Researcher: A histidine on a helix sits in the middle of this site, on a phosphotransferase family protein from Staphylococcus. The binder is an antibody Fv.

The target sequence: IETGEVVTAQHWKNGRELSFKEMHQKRVAQLLKKIHNSKTLLNMLKRMEMEPITPTIMLRKINASLSREVLTHHVVRKALTYLEEHLPILDSRFFTVVHGDVNHNNWLLSDRDELYLVDWEGAMIADPAIDIGMLLSNYVPEQQWSEWLNIYGANDTIELQKRMKWYTVIQSIGMVQWYEEQKRYKDMNTWLKFLNEVMTNNAFI

The starting design: VH: QVQLKESGPGLVAPSQSLSITCTVSGFSLTKYIVNWIRQPPGKGLEWLGMILKNGETFYNSALKSRLSITKDNSKSQVFLKMNSLQTDDTARYYCARERGNYEESGILDYWGQGTLVTVSA VL: DIQMTQTTSSLSASLGDRVTISCRASHDIFDNVNWYQQKPDGTLKLLIYYASKLQSGVPSRFSGSGSGTDYSLTISNLEQEDVATYFCQQFFKVPFTFGGGTKLEIK

Structure prediction before any mutation:
């Protein structure tokens, strides 16, 4: 029920991270649903005067941050054009608390077998499809997405899958940029390959 | 009807600058990317650079210090400038349209006929 | 830079033949390859894009295949008008690069 932000380092000395394979568990979807529906967390972010992060804002930020080296790659330029042409137009009144980094390393089991989500540095008021898309694309086989979404409390619609794809594409560009800055070119190429597959295979619809 | 046509000086002396104009019709430079390619006599194709829809440019790194690509969207013209010409810059120079939408970008679908530039003392 | 290699610089074949022209990239280019035809007068025409997709208005006797680093252009039922030089070109990363070309002649 509670966020990882209230759990101190002392509480976790006897706990562990979730494994890659544990991420498709029902309790992961249930906790993510609770977080996205939390009015307490939403009001906390609003009291911090946090503005909603729209797809338009995300696109503007990525365009401003990309290096020329990353832009030498055709698939990156193709993906940017895709993001412009398929920009989601959303009513920010439906935005929720979004964690922004739902990788398995941020999901902790306590020594009392309670599941927590930690590392809230990237938290935002935004479209919950950001977290959902990140989790499904990385951890859940595509054939199981409808079942997972039903547990989460959402319908597996074409509209939702298009939004998840859009966020996956912009995040992948961010990862290409990140690894280029770190001069980790093998990892950068892995993300370029993934981005090329997403942009040519229509895996999300 | 999509067309591109190069217009250049024909003969240029070494150390001089080259200017070639690509005049396009049947499409808008605000929606398409234009690439420049050259072919020395009896040799293969060498990509020189491109100008994006928003005016940003990429150049062949071997030639970057000598190249400038600009455009005038209202005149439907793209300009190639190359400084410090040498005899090995003798080539047929082409402009080509790259498709601008995300599904077909990277593809040079229409080419000009090319204009021969000879660099000779 | 990504190098594109067409090891066959010249090819002779008879009318009606099937010919295959090969192209190899120095790196995986994830099907980011196009094929162009250059007629003897110097004019260039796109034939195949994204490794295997046929450009509108190009005869179906042209086809493209391959993946990874190895790609090919196939011309079935060779016709006199197919006398030309054929180039592959990668567009995965700038600078875009071309293969050296394969000149096709009819015996």
């Amino acid at each position: 029920i509670e966020t990882g932000e209230v759990v101190t380092a002392q509480h976790w000395k006897n706990g562990r991270e979730l494994s890659f394979k544990e991420m498709h568990q029902k309790r992961v979807a249930q906790l993510l649903k609770k977080i996205h529906n939390s009015k307490t967390l939403l009001n906390m972010l609003k009291r911090m005067e946090m503005e909603p992060i729209t797809p338009t804002i995300m696109l503007r930020k990525i365009n401003a941050s990309l290096s020329r080296e990353v832009l030498t790659h055709h698939v990156v330029r193709k993906a940017l054009t895709y993001l412009e042409e398929h920009l989601p137009i959303l009513d920010s009144r439906f935005f929720t608390v979004v964690h922004g980094d739902v990788n398995h390393n941020n999901w902790l089991l306590s020594d009392r077998d309670e599941l927590y989500l930690v590392d809230w540095e990237g938290a935002m008021i935004a479209d919950p499809a950001i977290d959902i898309g990140m989790l499904l694309s990385n951890y859940v086989p595509e054939q199981q997405w409808s079942e997972w979404l039903n547990i989460y409390g959402a319908n597996d619609t074409i509209e939702l899958q298009k939004r998840m794809k859009w966020y996956t594409v912009i995040q992948s560009i961010g990862m290409v940029q990140w690894y280029e800055e770190q001069k980790r070119y093998k990892d950068m190429n892995t993300w370029l390959k993934f981005l090329n597959e997403v942009m040519t295979n229509n895996a999300f619809i | 009807q999509v067309q591109l046509k190069e217009s250049g000086p024909g003969l240029v002396a070494p150390s001089q600058s080259l200017s070639i104009t690509c005049t396009v019709s049947g499409f808008s430079l605000t929606k398409y990317i234009v690439n420049w390619i050259r072919q020395p006599p009896g040799k293969g194709l060498e990509w020189l650079g491109m100008i994006l829809k928003n005016g940003e440019t990429f150049y062949n790194s071997a030639l970057k210090s000598r190249l400038s690509i600009t455009k005038d969207n209202s005149k439907s013209q793209v300009f190639l400038k190359m400084n410090s010409l040498q005899t090995d810059d003798t080539a047929r120079y082409y402009c080509a349209r790259e498709r601008g939408n995300y599904e077909e970008s990277g593809i040079l679908d229409y080419w000009g006929q090319g204009t021969l530039v000879t660099v000779s003392a | 830079d990504i190098q594109m290699t067409q090891t066959t610089s010249s090819l002779s074949a008879s009318l009606g033949d099937r010919v295959t022209i090969s192209c190899r990239a120095s790196h995986d280019i994830f099907d980011n390859v196009n094929w162009y035809q250059q007629k003897p007068d110097g004019t260039l025409k796109l034939l195949i894009y994204y490794a295997s997709k046929l450009q509108s208005g190009v005869p179906s006797r042209f086809s493209g295949s391959g993946s990874g680093t190895d790609y090919s252009l196939t011309i079935s039922n060779l016709e006199q008008e197919d006398v030309a030089t054929y180039f592959c070109q990668q567009f995965f990363k700038v600078p875009f690069t071309f293969g050296g070309g394969t000149k096709l002649e009819i015996k």

What holds them together?

Modeller: Every structure and binding effect here is computed, however plausible, and none is measured. Numbering is sequential along each chain, and residues without VH or VL are the target's. That histidine, His74, meets VH Ser105 and VL Tyr50, Phe91 and Phe92. CDR-H2 lies by Arg68, CDR-H3 by Thr81 and CDR-L1 by Asn196. Each trial is compared with the template, the best design so far.

Researcher: Before I order VH Asn101Phe, VH Ser105Gly and VL Tyr50Leu, do they hurt binding?

Modeller: Yes, predicted binding suffers. VH Phe101 reaches Thr81 and VH Gly105 keeps the backbone hydrogen bond to His74. However, VL Leu50 cannot hydrogen-bond to His74 and Lys78, and VH Tyr102 slips off Lys78 and Met199 toward Glu85.

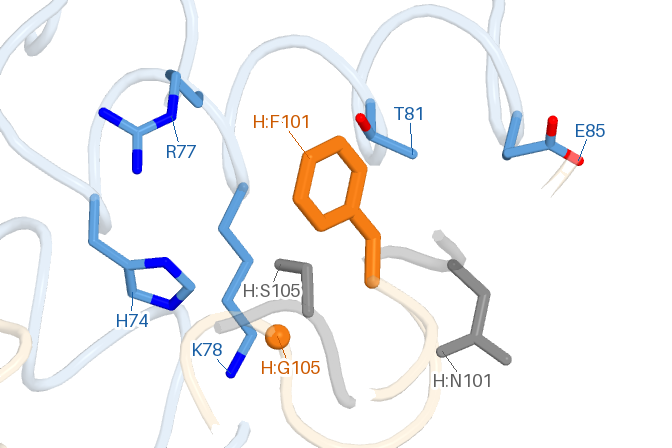
VH Asn101Phe and Ser105Gly near His74 and Thr81, with old side chains gray, new ones orange and target residues blue. Only one of the repeated predictions is pictured each time, with dashes for its possible hydrogen bonds; a bond that most other predictions lack is treated as absent in the text.

Researcher: Do VH Tyr102Gln and VL Phe91Glu favour binding or disfavour it?

Modeller: They strongly disfavour it, with no reliable complex predicted. In the template, VH Tyr102 lies against Lys78, Thr81, Tyr82, His86 and Met199, and VL Phe91 against His74. Either lost ring could matter.

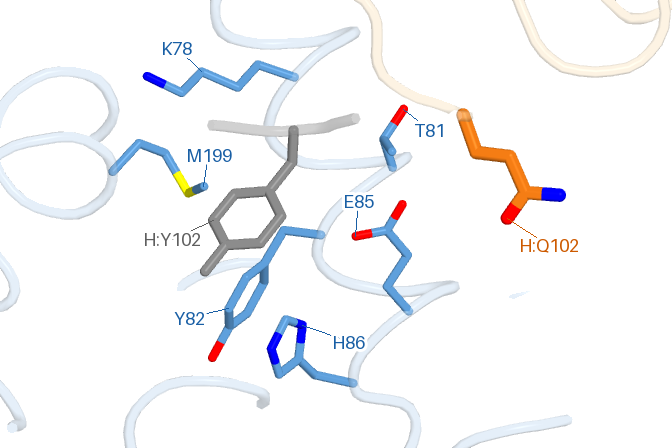
VH Tyr102Gln near Lys78, Thr81 and Tyr82.

Researcher: True or false: VH Met50Trp, VL Phe92His and VL Lys93Thr strengthen binding.

Modeller: False; predicted binding is far weaker, and the docking becomes uncertain. Threonine cannot reproduce VL Lys93's salt bridge with Glu69, and histidine is more polar than the ring resting on His73 and Leu192. VH Met50 only grazes Arg77.

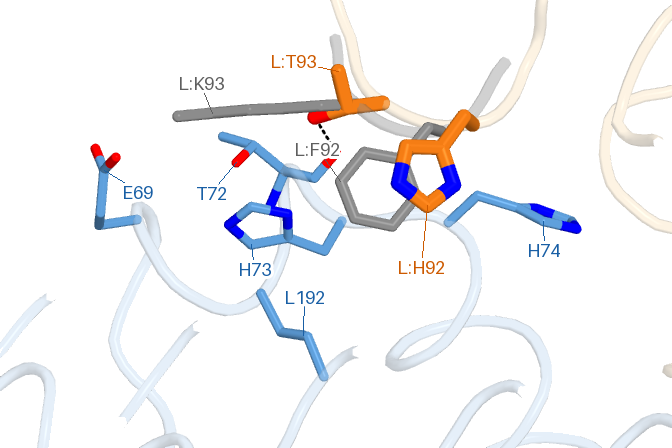
VL Phe92His and Lys93Thr near Glu69, His73 and Leu192.

Researcher: Would VH Phe58Tyr, VH Tyr102Pro and VL Asn32Thr hurt?

Modeller: Yes, badly: no dependable binding mode is predicted. Proline may distort CDR-H3, threonine may fall short of VL Asn32's hydrogen bond to Asn196, and VH Tyr58 adds a hydroxyl where phenylalanine covers Arg68, Leu71 and Thr72.

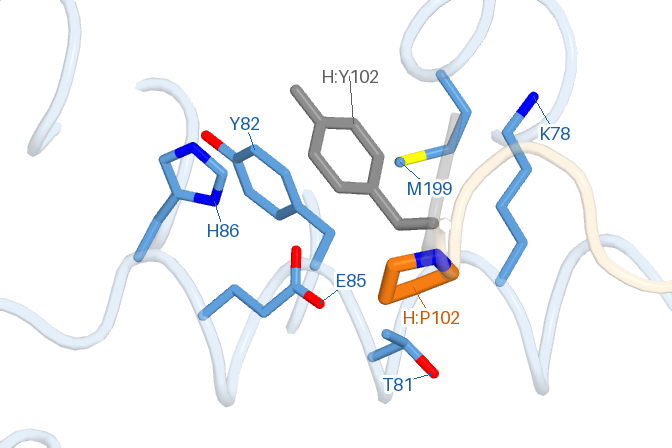
VH Tyr102Pro near Thr81, Tyr82 and His86.

Researcher: Which way do VH Phe58Gln, VH Asn101Ser and VL Val94Leu push binding?

Modeller: Sharply down in the prediction, which finds no convincing fit. The VH Phe58 ring goes, and leucine may crowd Thr72, which VL Val94 holds through packing and a backbone hydrogen bond. VH Asn101 has little contact to lose.

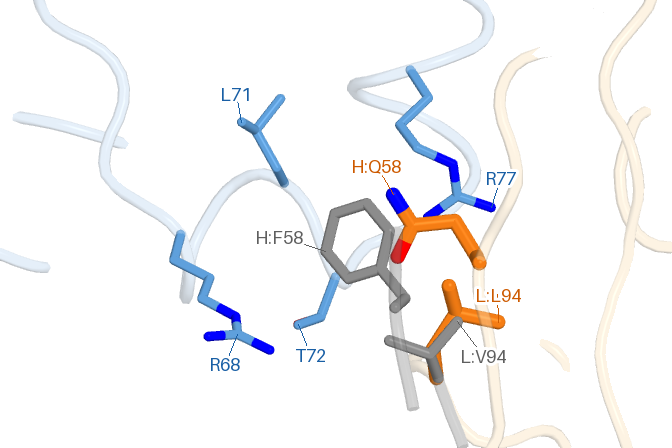
VH Phe58Gln and VL Val94Leu near Arg68, Leu71 and Thr72.

Researcher: True or false: VH Tyr102Lys with VL Tyr50Asn strengthens binding.

Modeller: True, predicted binding improves, and this becomes the template. The contacts hardly explain it. VH Lys102 merely brushes Thr81, VL Asn50 has no stable partner, and hydrogen bonds from VH Ser105 and VL Asn32 disappear. The gain is at VH Glu104, which now forms a salt bridge with Arg77.

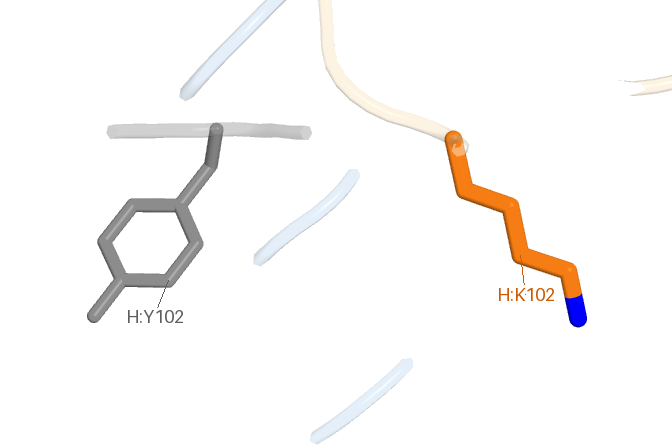
VH Tyr102Lys, with no target residue close enough to draw.

Researcher: Is there any harm in VH Glu104Arg, VL Phe91Tyr and VL Val94Thr?

Modeller: Yes, predicted binding falls steeply, leaving the placement unclear. Arginine puts a positive charge where glutamate pairs with Arg77, so repulsion is plausible. The other replacements add hydroxyls to nonpolar side chains touching His74 and Thr72.

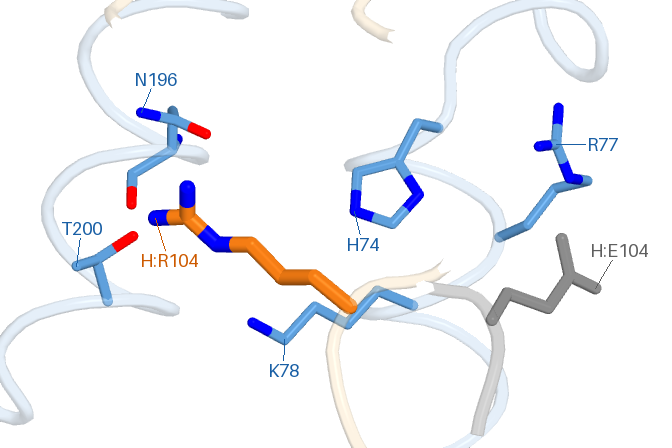
VH Glu104Arg near His74, Arg77 and Lys78.

Researcher: Are VH Ser105Thr, VH Gly106Val and VL Lys93Arg favourable or unfavourable?

Modeller: Very unfavourable, with no trustworthy complex predicted. Both VH positions skim His74, where branched side chains may fit poorly. Arginine keeps VL Lys93's charge but changes the shape presented to Glu69, Thr72 and His73.

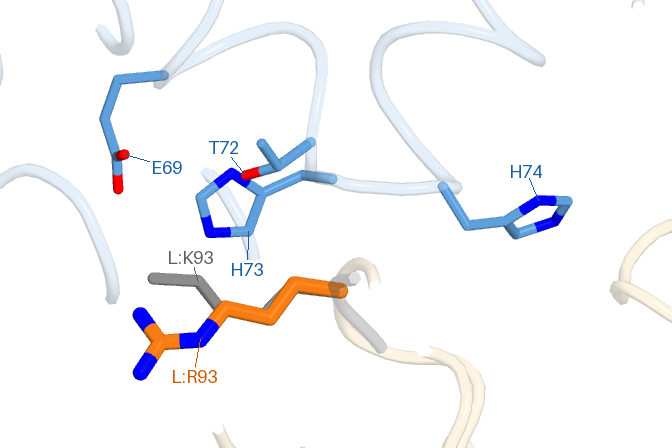
VL Lys93Arg near Glu69, Thr72 and His73.

Researcher: True or false: VH Gly106Asp, VL Phe30Leu and VL Asn50Tyr tighten binding.

Modeller: True in the prediction, so all are carried forward. VH Asp106 hydrogen-bonds to His74 and takes over the Arg77 salt bridge from VH Glu104; a carboxylate suits both partners. The restored VL Tyr50 rests on His74 and hydrogen-bonds to it. VL Leu30 lies against Lys193 and Asn196, without the earlier backbone hydrogen bond. The credit cannot be divided.

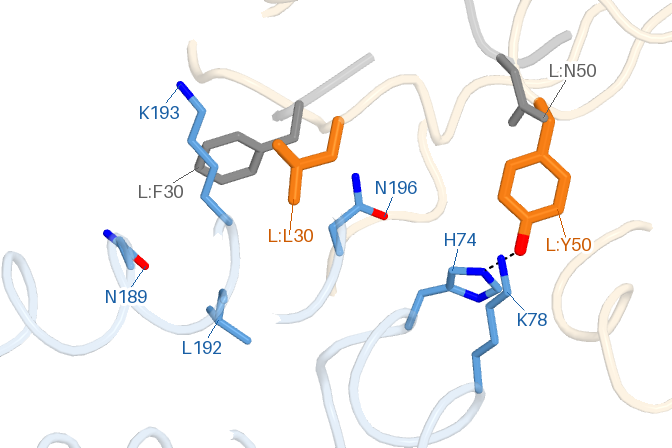
VL Phe30Leu and Asn50Tyr near His74, Lys193 and Asn196.

Researcher: Before I order VH Ile33Val, VH Glu98Ala and VH Asp109Ala, do they cost anything?

Modeller: No, they are predicted to help, and they join the template. None touches the target steadily, before or after, so the effect may be indirect, through loop shape or reduced negative charge. Elsewhere, VH Glu56 gains a salt bridge with Arg68 and VL Lys93 leaves Thr72.

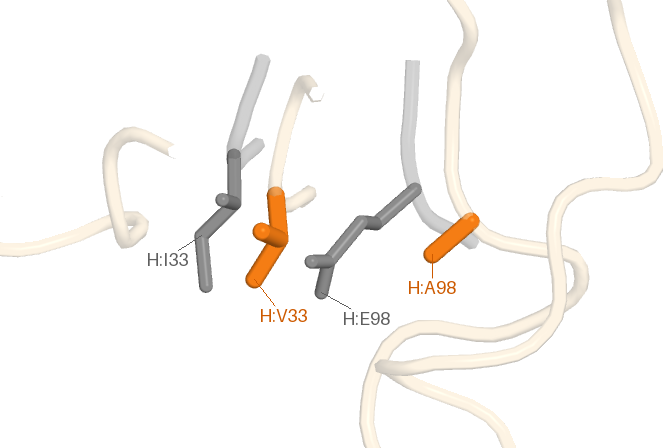
VH Ile33Val and Glu98Ala, with no target residue close enough to draw.

Researcher: Do VL Tyr50Trp and VL Phe96Leu favour binding or disfavour it?

Modeller: They disfavour it heavily in the model. Tryptophan lacks the hydroxyl and meets Thr200, giving up tyrosine's hydrogen bonds to His74 and Lys78. VL Leu96 loses faint contacts with Thr72 and Arg77, and VH Lys102 stops resting on Thr81.

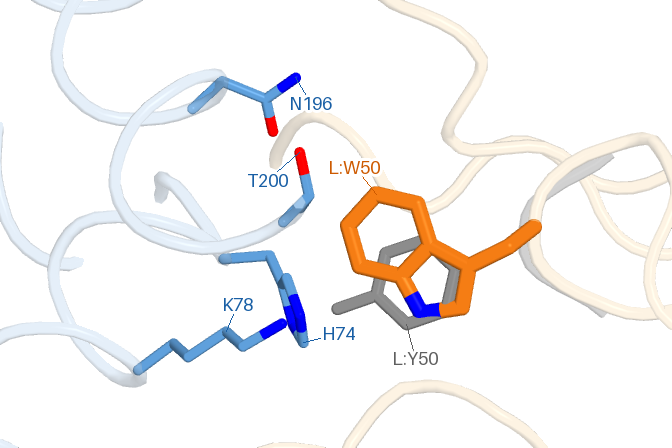
VL Tyr50Trp near His74, Lys78 and Thr200.

Researcher: True or false: VH Glu56Tyr and VH Phe58Thr improve binding.

Modeller: False; predicted binding weakens. CDR-H2 loses the Arg68 salt bridge, the ring over Leu71 and Thr72, and VH Thr57's backbone hydrogen bond to Arg68. A new salt bridge from VL Asp28 to Lys193 apparently cannot compensate.

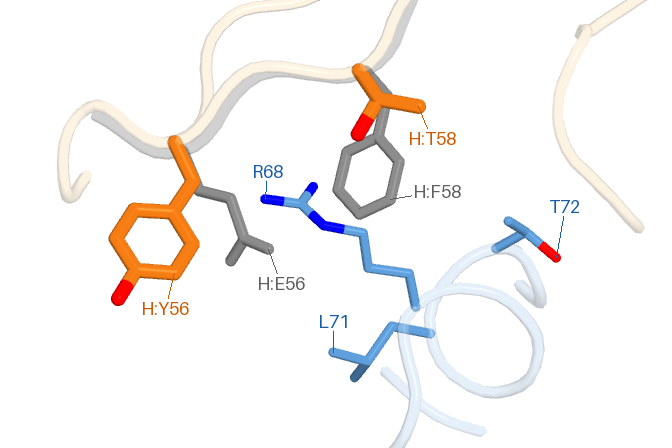
VH Glu56Tyr and Phe58Thr near Arg68, Leu71 and Thr72.

Researcher: Would VH Glu103Gln and VL Phe92Leu hurt?

Modeller: Yes, binding is expected to suffer. VH Gln103 stays on Lys78 and adds a hydrogen bond to its backbone. VL Leu92 keeps the backbone bond to His74 but loses His73, and VL Tyr50 packs less on His74. Looser packing around the histidines may be the cost.

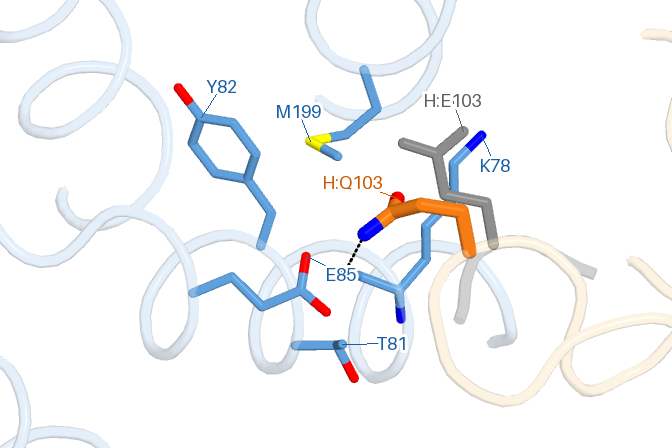
VH Glu103Gln near Lys78, Thr81 and Tyr82.

Researcher: Which way do VH Lys102Arg, VL Phe91Thr and VL Phe92Ser move binding?

Modeller: Far downward, with no credible arrangement predicted. In this template VH Lys102 forms a salt bridge with Glu85, which arginine could in principle keep. That makes removing the rings against His73 and His74 the likelier cause.

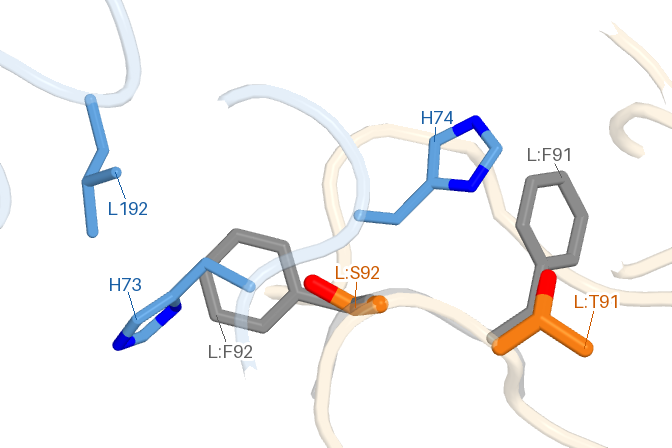
VL Phe91Thr and Phe92Ser near His73, His74 and Leu192.

Researcher: True or false: VH Met50Tyr and VL Leu30Asn strengthen binding.

Modeller: False; predicted binding is much weaker, although VH Tyr50 gains a hydrogen bond to Arg77. VL Asn30 keeps Lys193 but loses Asn196, and VL Tyr50 packs less on His74. These modest changes don't fully explain so large a drop.

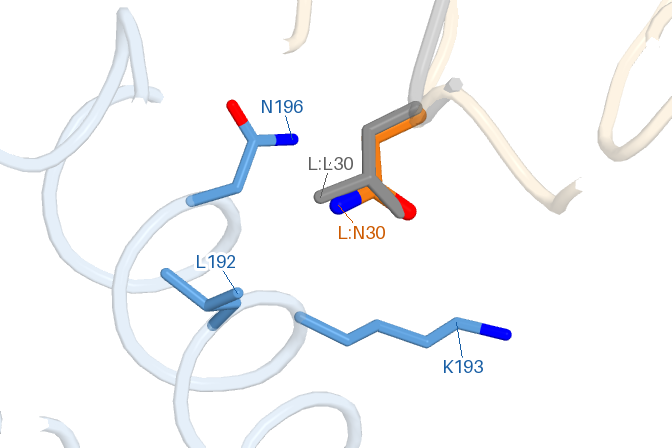
VL Leu30Asn near Leu192, Lys193 and Asn196.

Researcher: Do VH Glu56Asp, VH Glu103Tyr and VL Asn32Ser do any damage?

Modeller: No, they are essentially neutral in the prediction, so the template stays. Aspartate preserves the Arg68 salt bridge, and serine, like asparagine, just skims His74. VH Tyr103 spreads from Lys78 onto Thr81 and Tyr82 without evident benefit.

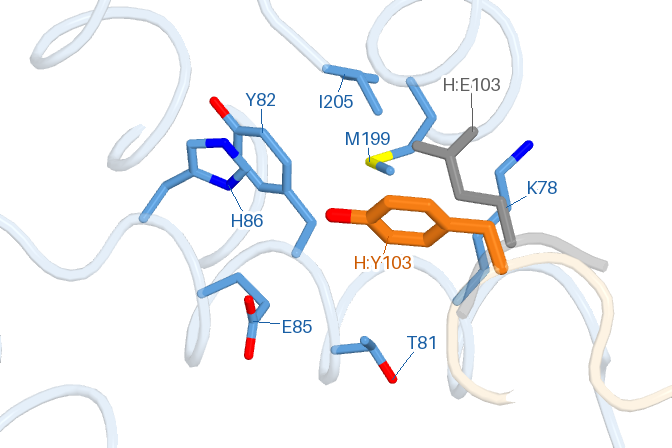
VH Glu103Tyr near Lys78, Thr81 and Tyr82.

Researcher: Do VH Leu52Asp and VH Phe58Glu favour binding or disfavour it?

Modeller: They are predicted to disfavour it. VH Glu58 pairs with Arg68, but VH Glu56 loses that partner, so the salt bridge just moves while the packing on Leu71 and Thr72 vanishes. VH Asp52 finds no lasting contact, and VL Tyr50 loses its bond to Lys78.

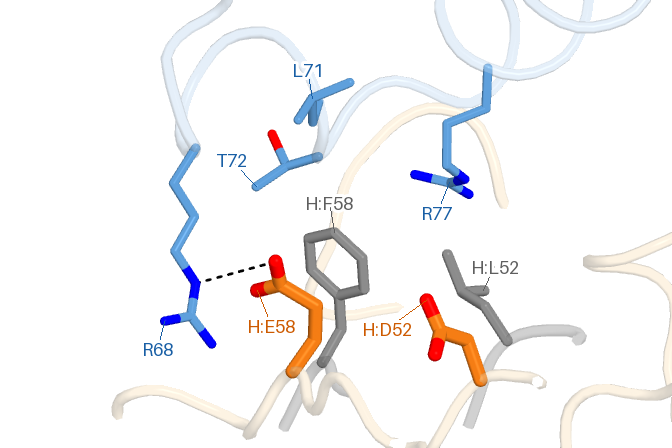
VH Leu52Asp and Phe58Glu near Arg68, Leu71 and Arg77.

Researcher: Which design comes out best?

Modeller: The template carrying VH Ile33Val, Glu98Ala, Tyr102Lys, Gly106Asp and Asp109Ala, plus VL Phe30Leu. It is predicted to bind far better than the starting design, with a confidently modelled interface.

Its sequence: VH: QVQLKESGPGLVAPSQSLSITCTVSGFSLTKYVVNWIRQPPGKGLEWLGMILKNGETFYNSALKSRLSITKDNSKSQVFLKMNSLQTDDTARYYCARARGNKEESDILAYWGQGTLVTVSA VL: DIQMTQTTSSLSASLGDRVTISCRASHDILDNVNWYQQKPDGTLKLLIYYASKLQSGVPSRFSGSGSGTDYSLTISNLEQEDVATYFCQQFFKVPFTFGGGTKLEIK

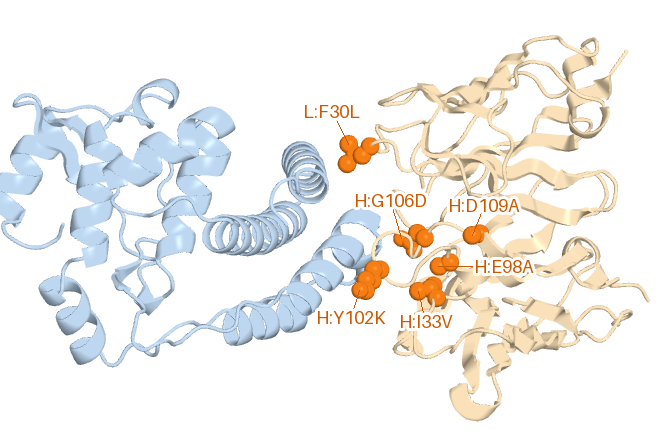
The final complex, target pale blue and binder pale orange, with side chains that differ from the start as orange spheres.

Researcher: What does this target want from a binder?

Modeller: The predictions favour rings around its histidines: VL Tyr50 and Phe91 on His74, and VL Phe92 on His73, with backbone hydrogen bonds from VL Phe92 to His74 and VL Val94 to Thr72. On the flanks, they favour VH Phe58 over Leu71 and Thr72, and nonpolar VL Leu30 against Lys193 and Asn196.

They also favour matched charges: an acid at VH 56 for Arg68, VH Asp106 for Arg77 and His74, VH Lys102 for Glu85, and VL Lys93 for Glu69.

Avoid replacing VH Phe58 or disturbing VL 91 to 94, since every trial that does so is predicted to bind worse, and be wary of tryptophan at VL 50. Replacements always come in groups here, so these preferences for individual positions remain inferences.